Q: What are the target and the starting design?

A: The target is a DUF4402 domain-containing protein from Vibrio, possibly just one domain of it: MKMKSMKKLALISLAAIAPGVMAASDTFTSSIVVLEPVSISKTADLDFGSIFTDATTNVTVATTDAGAAAFTINGQTGSVVDVTVDSTALMADGSGNDIAVNSITVDNATPTLTGGTATVKIGGVADIASETTLVAGNYNGTVNITVAYQ

The binder starts as this 94-residue minibinder: QQQQRKLSAKERKELIRLIRLMQAILNGMRKQIIALKRSIKKLAEAMKKNKNQSKKKRKQQQKQLQKMQQQLQQQLRQARQAEAQHQELVQQLQ

Modelled complex:
């Protein structure tokens, strides 16, 4: 008589350990992206050359011209970077005279860092036609460039 | 000696944002300077071509030209100051 009751209790005890009580589990992924830092270095300045004080026409330096500015960009191989450059500048002689630069452009604003590097070339237009009087002297200005990963 | 403290990633990101804002402001100021230079040249050329104008009109144009030249010098000073401020911000990224 008691062996039948003990077999029922043993079966109920095994059923009570059924999967719904044992555990529920799943997984999640952890991830991190580690990139090489981006850097730039100047290899050439933007050079409009020389003009005379009686000049009346603008001086254009195309990105393919010898006077173009140049930068080497280093970073993560195969990544694309955004290159941002000022579109205008002022070149000053330090005596109160300025010559404007406009149409500052880069040959490739989104270079791919093939082999971890890229070169960009920068041109512009010295705005001589807007000047009423050109004063002889050396004119220098600053153009800002920034680089960031896309 | 605050320049020797390392910037956090958040501080660097905010500094880069401010530098780009200053670039946009400088480009706007430079475009205004270019436009003003062109206007001054146009007025100066018109005054040379119309030498037979009345004495009163020539005096008025000369006052306008002088005022525009004063505005140009003011805008050039402001642009040079803004360029110096922008350079200080760029130096903080080192």
């Amino acid at each position: 008589m008691k062996m039948k009751s003990m077999k029922k209790l043993a079966l109920i005890s095994l059923a009570a350990i059924a999967p719904g009580v044992m555990a529920a589990s799943d997984t999640f992924t952890s991830s991190i992206v580690v990139l090489e830092p981006v850097s730039i270095s100047k290899t050439a300045d933007l050079d409009f050359g020389s003009i005379f004080t009686d000049a009346t026409t603008n001086v254009t330096v195309a990105t393919t011209d010898a006077g173009a500015a140049a930068f080497t960009i280093n970073g993560q191989t195969g990544s694309v970077v955004d290159v941002t450059v000022d579109s205008t500048a002022l070149m000053a002689d330090g005596s109160g005279n300025d010559i404007a630069v406009n149409s500052i452009t880069v040959d490739n604003a989104t270079p791919t860092l093939t082999g971890g590097t890229a070169t960009v070339k920068i041109g512009g237009v010295a705005d001589i036609a807007s000047e009423t009087t050109l004063v002889a002297g050396n004119y220098n200005g600053t153009v800002n460039i920034t680089v960031a990963y896309q | 000696q605050q320049q020797q403290r390392k910037l956090s990633a958040k501080e660097r990101k905010e500094l880069i944002r401010l530098i780009r804002l200053m670039q946009a402001i400088l480009n706007g100021m430079r475009k205004q300077i270019i436009a003003l230079k062109r206007s001054i040249k146009k007025l100066a050329e018109a005054m040379k071509k119309n030498k037979n104008q009345s004495k009163k009109k020539r005096k008025q144009q000369q006052k306008q030209l002088q005022k525009m030249q004063q505005q140009l010098q003011q805008q050039l000073r402001q642009a040079r100051q803004a360029e110096a401020q922008h350079q200080e911000l760029v130096q903080q990224l080192q």

All structures and changes in binding are computed, and none is confirmed by measurement.

Q: How does the binder sit?

A: Its first helix runs from the target's loop at D86 to T88, across L90 and A100, to an acidic region around D98, D127 and E131. Its second helix reaches target L90, D98 and N144.

Q: In N27D+L76K, binder N27 starts out hydrogen-bonded to target S87 and T88, and L76 rests against target L90 and D98. Should the pair go into affinity maturation?

A: Yes; it is predicted to boost binding and becomes the baseline. D27 hydrogen-bonds to the backbone and side chains of both loop residues. K76 forms a salt bridge with target D98, as does binder K37, while binder R80 loses its own. A carboxylate plausibly suits the loop's donors, and a lysine the acid, but neither edit is tested alone.

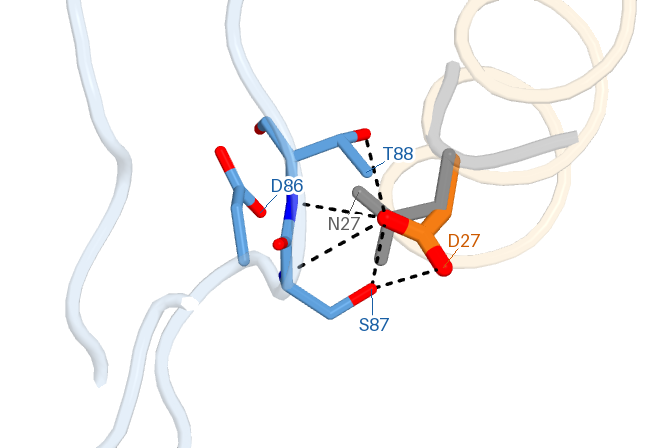
N27D beside target D86, S87 and T88, with the old side chain gray, the new one orange and the target's residues blue. In every panel, a dashed line is a polar contact in that particular model; the text follows the consensus of the predictions, so the two can differ.

Q: Binder R20 grazes target T84, T146 and A148; K37 bridges to target D98 and E131, and K76 to D98. Is binding diminished in R20N+K37W+K76H?

A: Yes, the predicted loss is large, and no reliable bound structure emerges. Removing both lysines from the acidic region is a likely cause, though the edits cannot be separated.

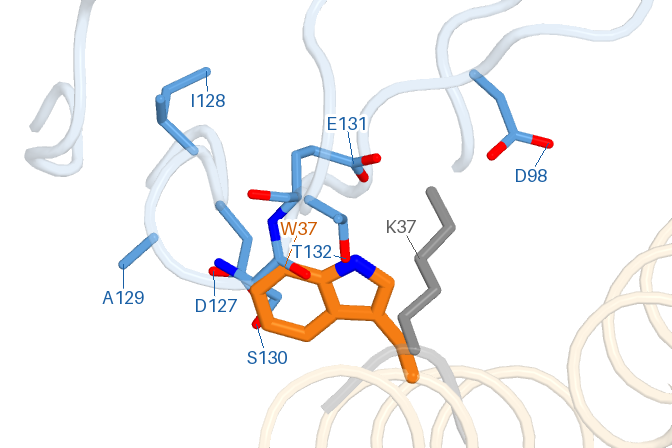
K37W laid onto the baseline's pose, near target D98, D127 and E131.

Q: K37E+Q73H replaces that same K37, which also hydrogen-bonds to the backbone of target D98, and binder Q73, which has no lasting contact. Gain, loss or neutral?

A: A large predicted loss, with the binder's placement left uncertain. Glutamate between two target acids would probably turn attraction into repulsion.

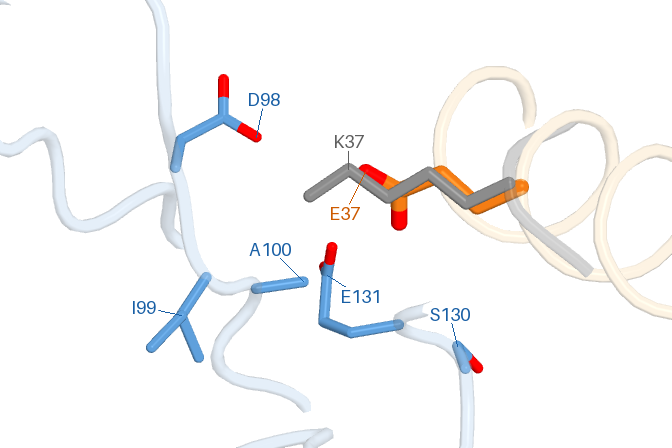
K37E laid onto the baseline's pose, near target D98 and E131.

Q: Binder R30 bridges to target D86, hydrogen-bonds to T88's backbone and lies along T88, A89 and L90. K37 holds its two acids. Does R30K+K37E outperform the baseline?

A: No; it is predicted to underperform badly, and its contacts cannot be read with confidence. The charge reversal is again suspect, but the lysine may contribute.

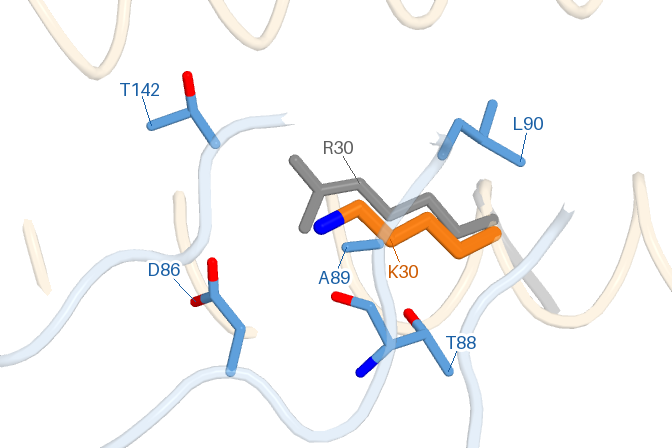
R30K laid onto the baseline's pose, near target D86, T88 and L90.

Q: Binder R38 pairs with target D127 and hydrogen-bonds to S130, K41 bonds to the backbone of target A129 and E131, and K76 pairs with target D98. Does R38E+K41F+K76N raise, lower or preserve binding?

A: It lowers predicted binding sharply, leaving no dependable pose. Stripping positive charges and adding a negative one probably suits this acidic surface poorly.

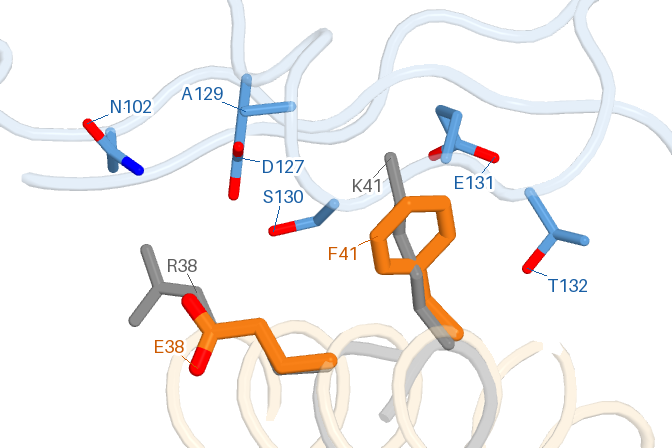
K41F and R38E laid onto the baseline's pose, near target D127, S130 and E131.

Q: Does R30K alone, replacing the arginine that spans target D86 to L90, improve affinity?

A: No, predicted affinity drops. K30 still touches target T88 and A89, but loses the D86 salt bridge, the backbone hydrogen bond and the L90 contact; binder Q23 now leans on D86. Charge alone seems insufficient: arginine's longer reach and flat guanidinium group can serve several partners at once.

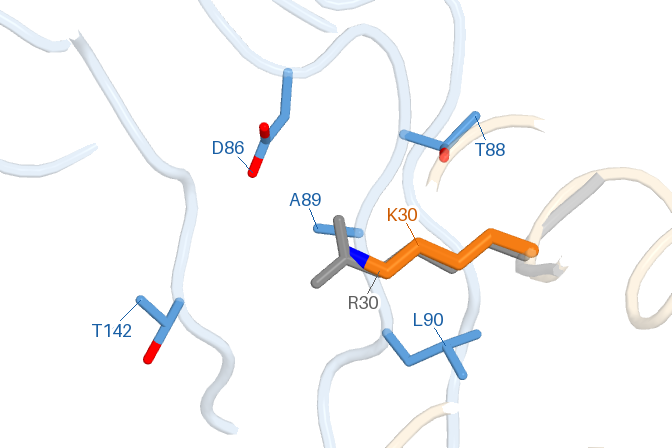
R30K beside target D86, T88, A89 and L90.

Q: Binder D27 bonds to target S87 and T88, I33 sits against target L90, and R38 engages target D127 and S130. Should D27E+I33T+R38E go forward?

A: No; it is predicted to undermine binding severely, with no trustworthy arrangement of the complex. A longer acid may misfit the loop, threonine offers less hydrophobic surface, and E38 would face an acid. Any of these could be responsible.

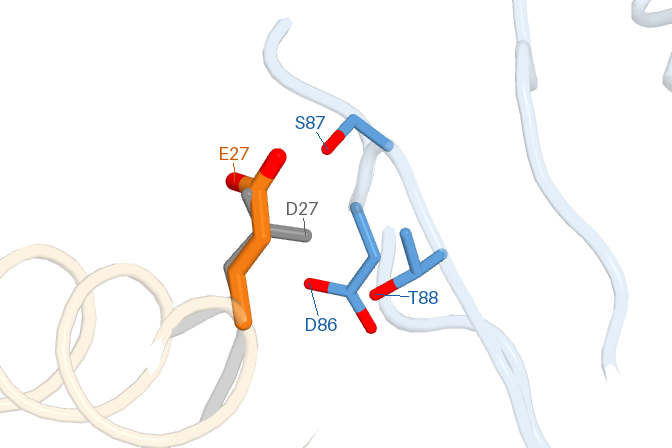
D27E laid onto the baseline's pose, near target D86, S87 and T88.

Q: Binder R80 has no stable target contact in the baseline. Is binding diminished by R80Y?

A: No; predicted binding is enhanced, and this becomes the baseline. Y80 settles against target L90 and A92 and hydrogen-bonds to D98, while binder K76 gains a bond to the backbone of target G96. Tyrosine seems to fit this mixed surface, with a ring for the nonpolar residues and a hydroxyl for the acid.

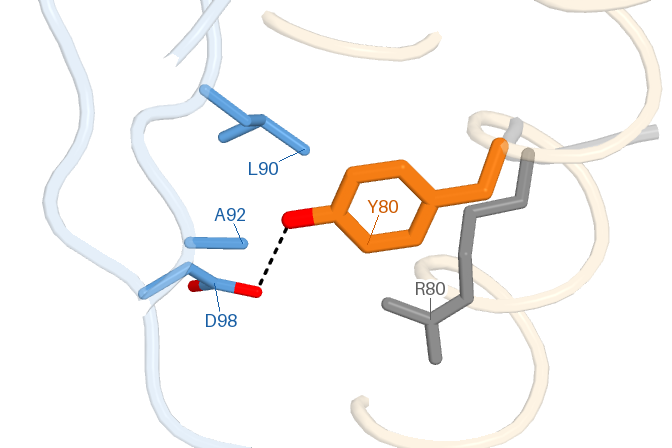
R80Y beside target L90, A92 and D98.

Q: Binder H86 touches and hydrogen-bonds to target N144, and K37 still bridges target D98 and E131. How would you label K37E+H86S?

A: A large predicted loss, without a credible pose. Every candidate containing K37E fares this way, which implicates the reversal, although it is never tested alone.

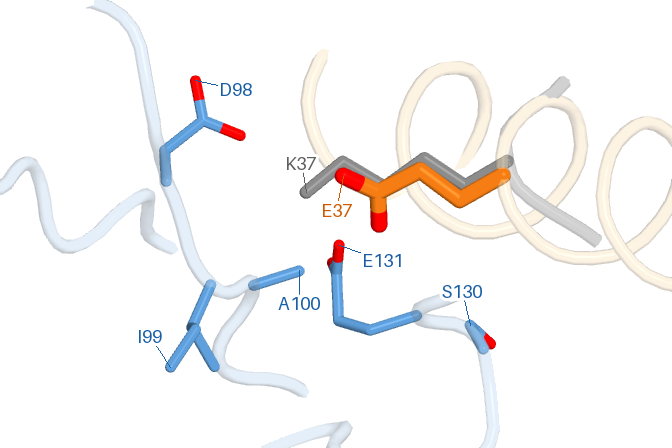
K37E laid onto the baseline's pose, near target D98, A100 and E131.

Q: Binder R20 only brushes target T84 and A148, while binder E83 and H86 both hydrogen-bond to target N144. Is it correct that R20L+E83Q+H86F outperforms the baseline?

A: Correct, as predicted, and it is the new baseline. L20 nestles against target T84 and T146, Q83 keeps the N144 bond, and F86 contacts N144 without one. Binder Q23 gains bonds to the backbone of target T84 and N144, and R30 gains one to target T88. Leucine may suit the threonines' methyl groups and help the helix settle, but the credit belongs to the set.

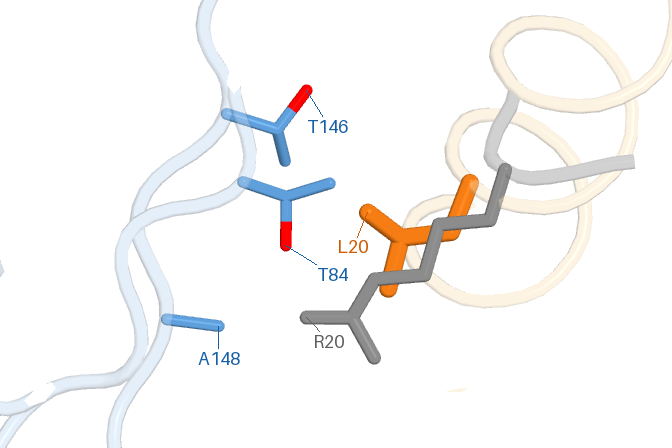
R20L beside target T84, T146 and A148.

Q: Binder K13 makes no consistent contact, and I16 skims target A148. Which way does K13R+I16V move binding?

A: It preserves predicted binding, so the baseline stays. R13 finds no partner and V16 still skims A148, as might be expected for conservative edits at the margin.

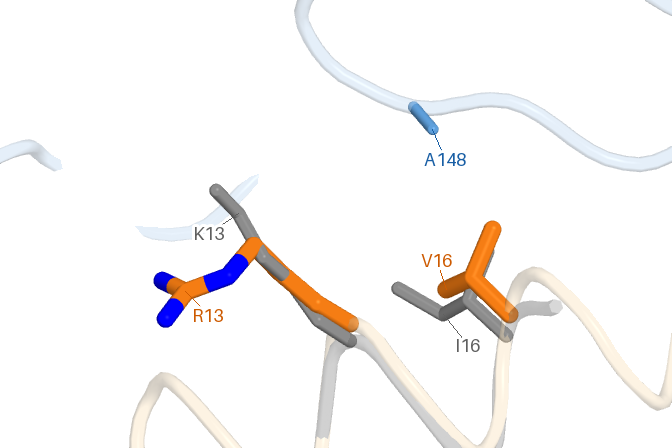
I16V and K13R, with target A148.

Q: Binder K10 has no regular partner on the target. Does K10R improve affinity?

A: No, predicted affinity is steady. R10 keeps the charge and also stays clear of the target, so the edit is not adopted.

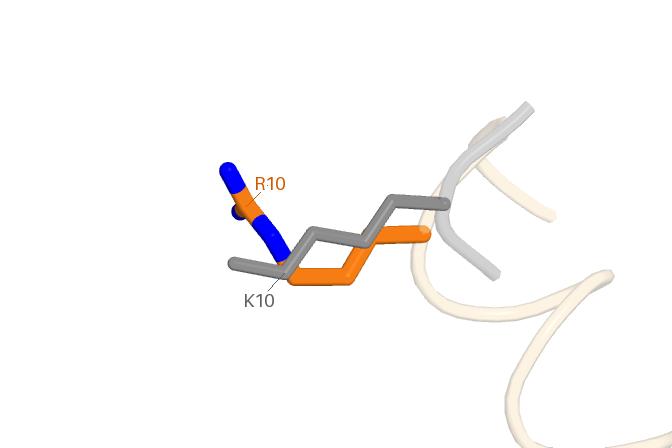
K10R, with no target residue close enough to be drawn.

Q: Binder I16 is at the fringe of target A148, and K31 lies against target T88. Should I16V+K31Q be included?

A: It is optional; predicted binding seems unaffected, and the baseline stands. V16 keeps its faint contact and Q31 only brushes target S87 and T88, suggesting that K31 contributes little.

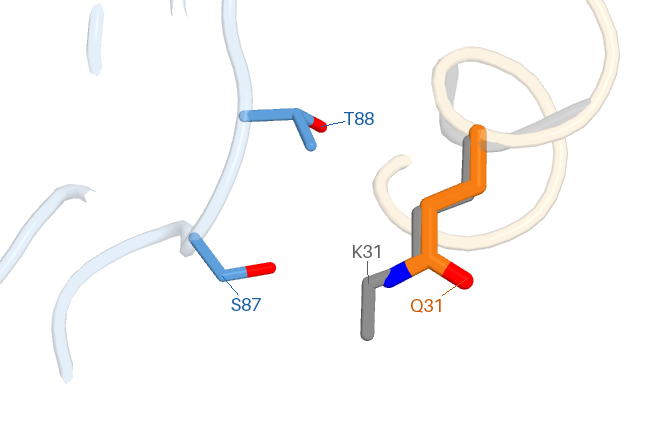
K31Q beside target S87 and T88.

Q: Binder A46 does not steadily touch the target. Is binding diminished by A46Q?

A: No, predicted binding is about the same, and the edit is left out. Q46 makes no lasting contact either, probably because it lies outside the interface.

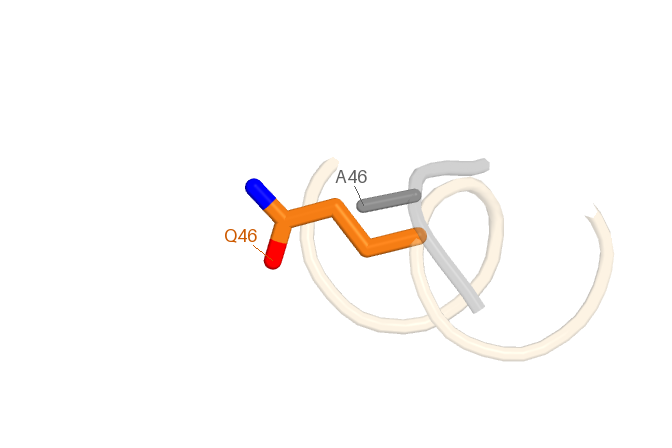
A46Q, with no target residue close enough to be drawn.

Q: Binder Q83 hydrogen-bonds to target N144, and F86 rests on it. Is Q83F+F86W a gain, a loss or neutral?

A: A predicted loss. F83 gives up the hydrogen bond and lies against target T142, while W86 stays on N144. Binder Q23 loses its bonds to the backbone of target T84 and N144, and R30 loses one to target T88. The added bulk may shift how the helices sit, though either edit could be the cause.

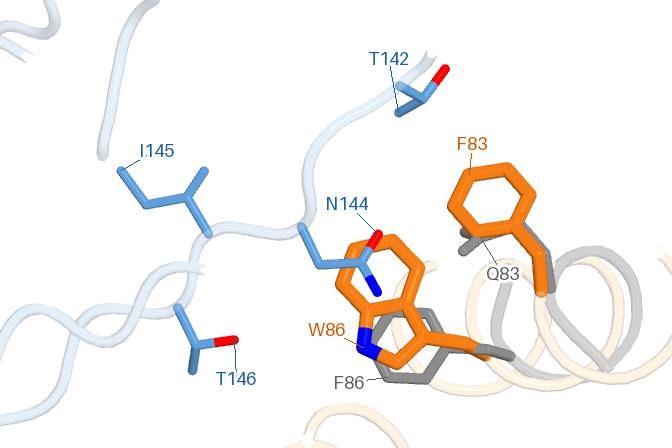
Q83F and F86W beside target T142, N144 and T146.

Q: Which design is best overall?

A: The one carrying R20L+N27D+L76K+R80Y+E83Q+H86F. It has a confidently modelled interface and is predicted to bind far better than the start.

Its sequence is: QQQQRKLSAKERKELIRLILLMQAILDGMRKQIIALKRSIKKLAEAMKKNKNQSKKKRKQQQKQLQKMQQQLQQQKRQAYQAQAQFQELVQQLQ

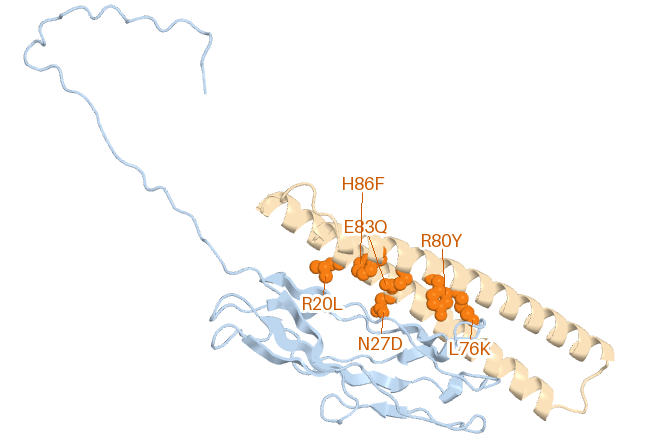
The whole final complex, with the target pale blue, the binder pale orange and the side chains that differ from the start as orange spheres.

Q: What does this target want from a binder?

A: The predictions favor positive side chains at binder positions 37, 38, 41 and 76, facing the target's acidic region at D98, D127 and E131, though this evidence comes from combined edits. Single edits support arginine at binder 30, reaching from target D86 to L90, and tyrosine at 80, joining target L90 and D98.

The best model also uses binder D27 to accept hydrogen bonds from target S87 and T88, despite the like charge of nearby D86. Hydrophobic binder L20, I33 and I34 cover target T84, T146, L90 and A100, while binder Q23, Q83 and F86 gather around target N144. The edits tried at binder 10, 13, 16, 31 and 46 matter little. The predictions argue against acids at binder 37 or 38, lysine at 30, and enlarging 83 and 86 together with aromatic side chains.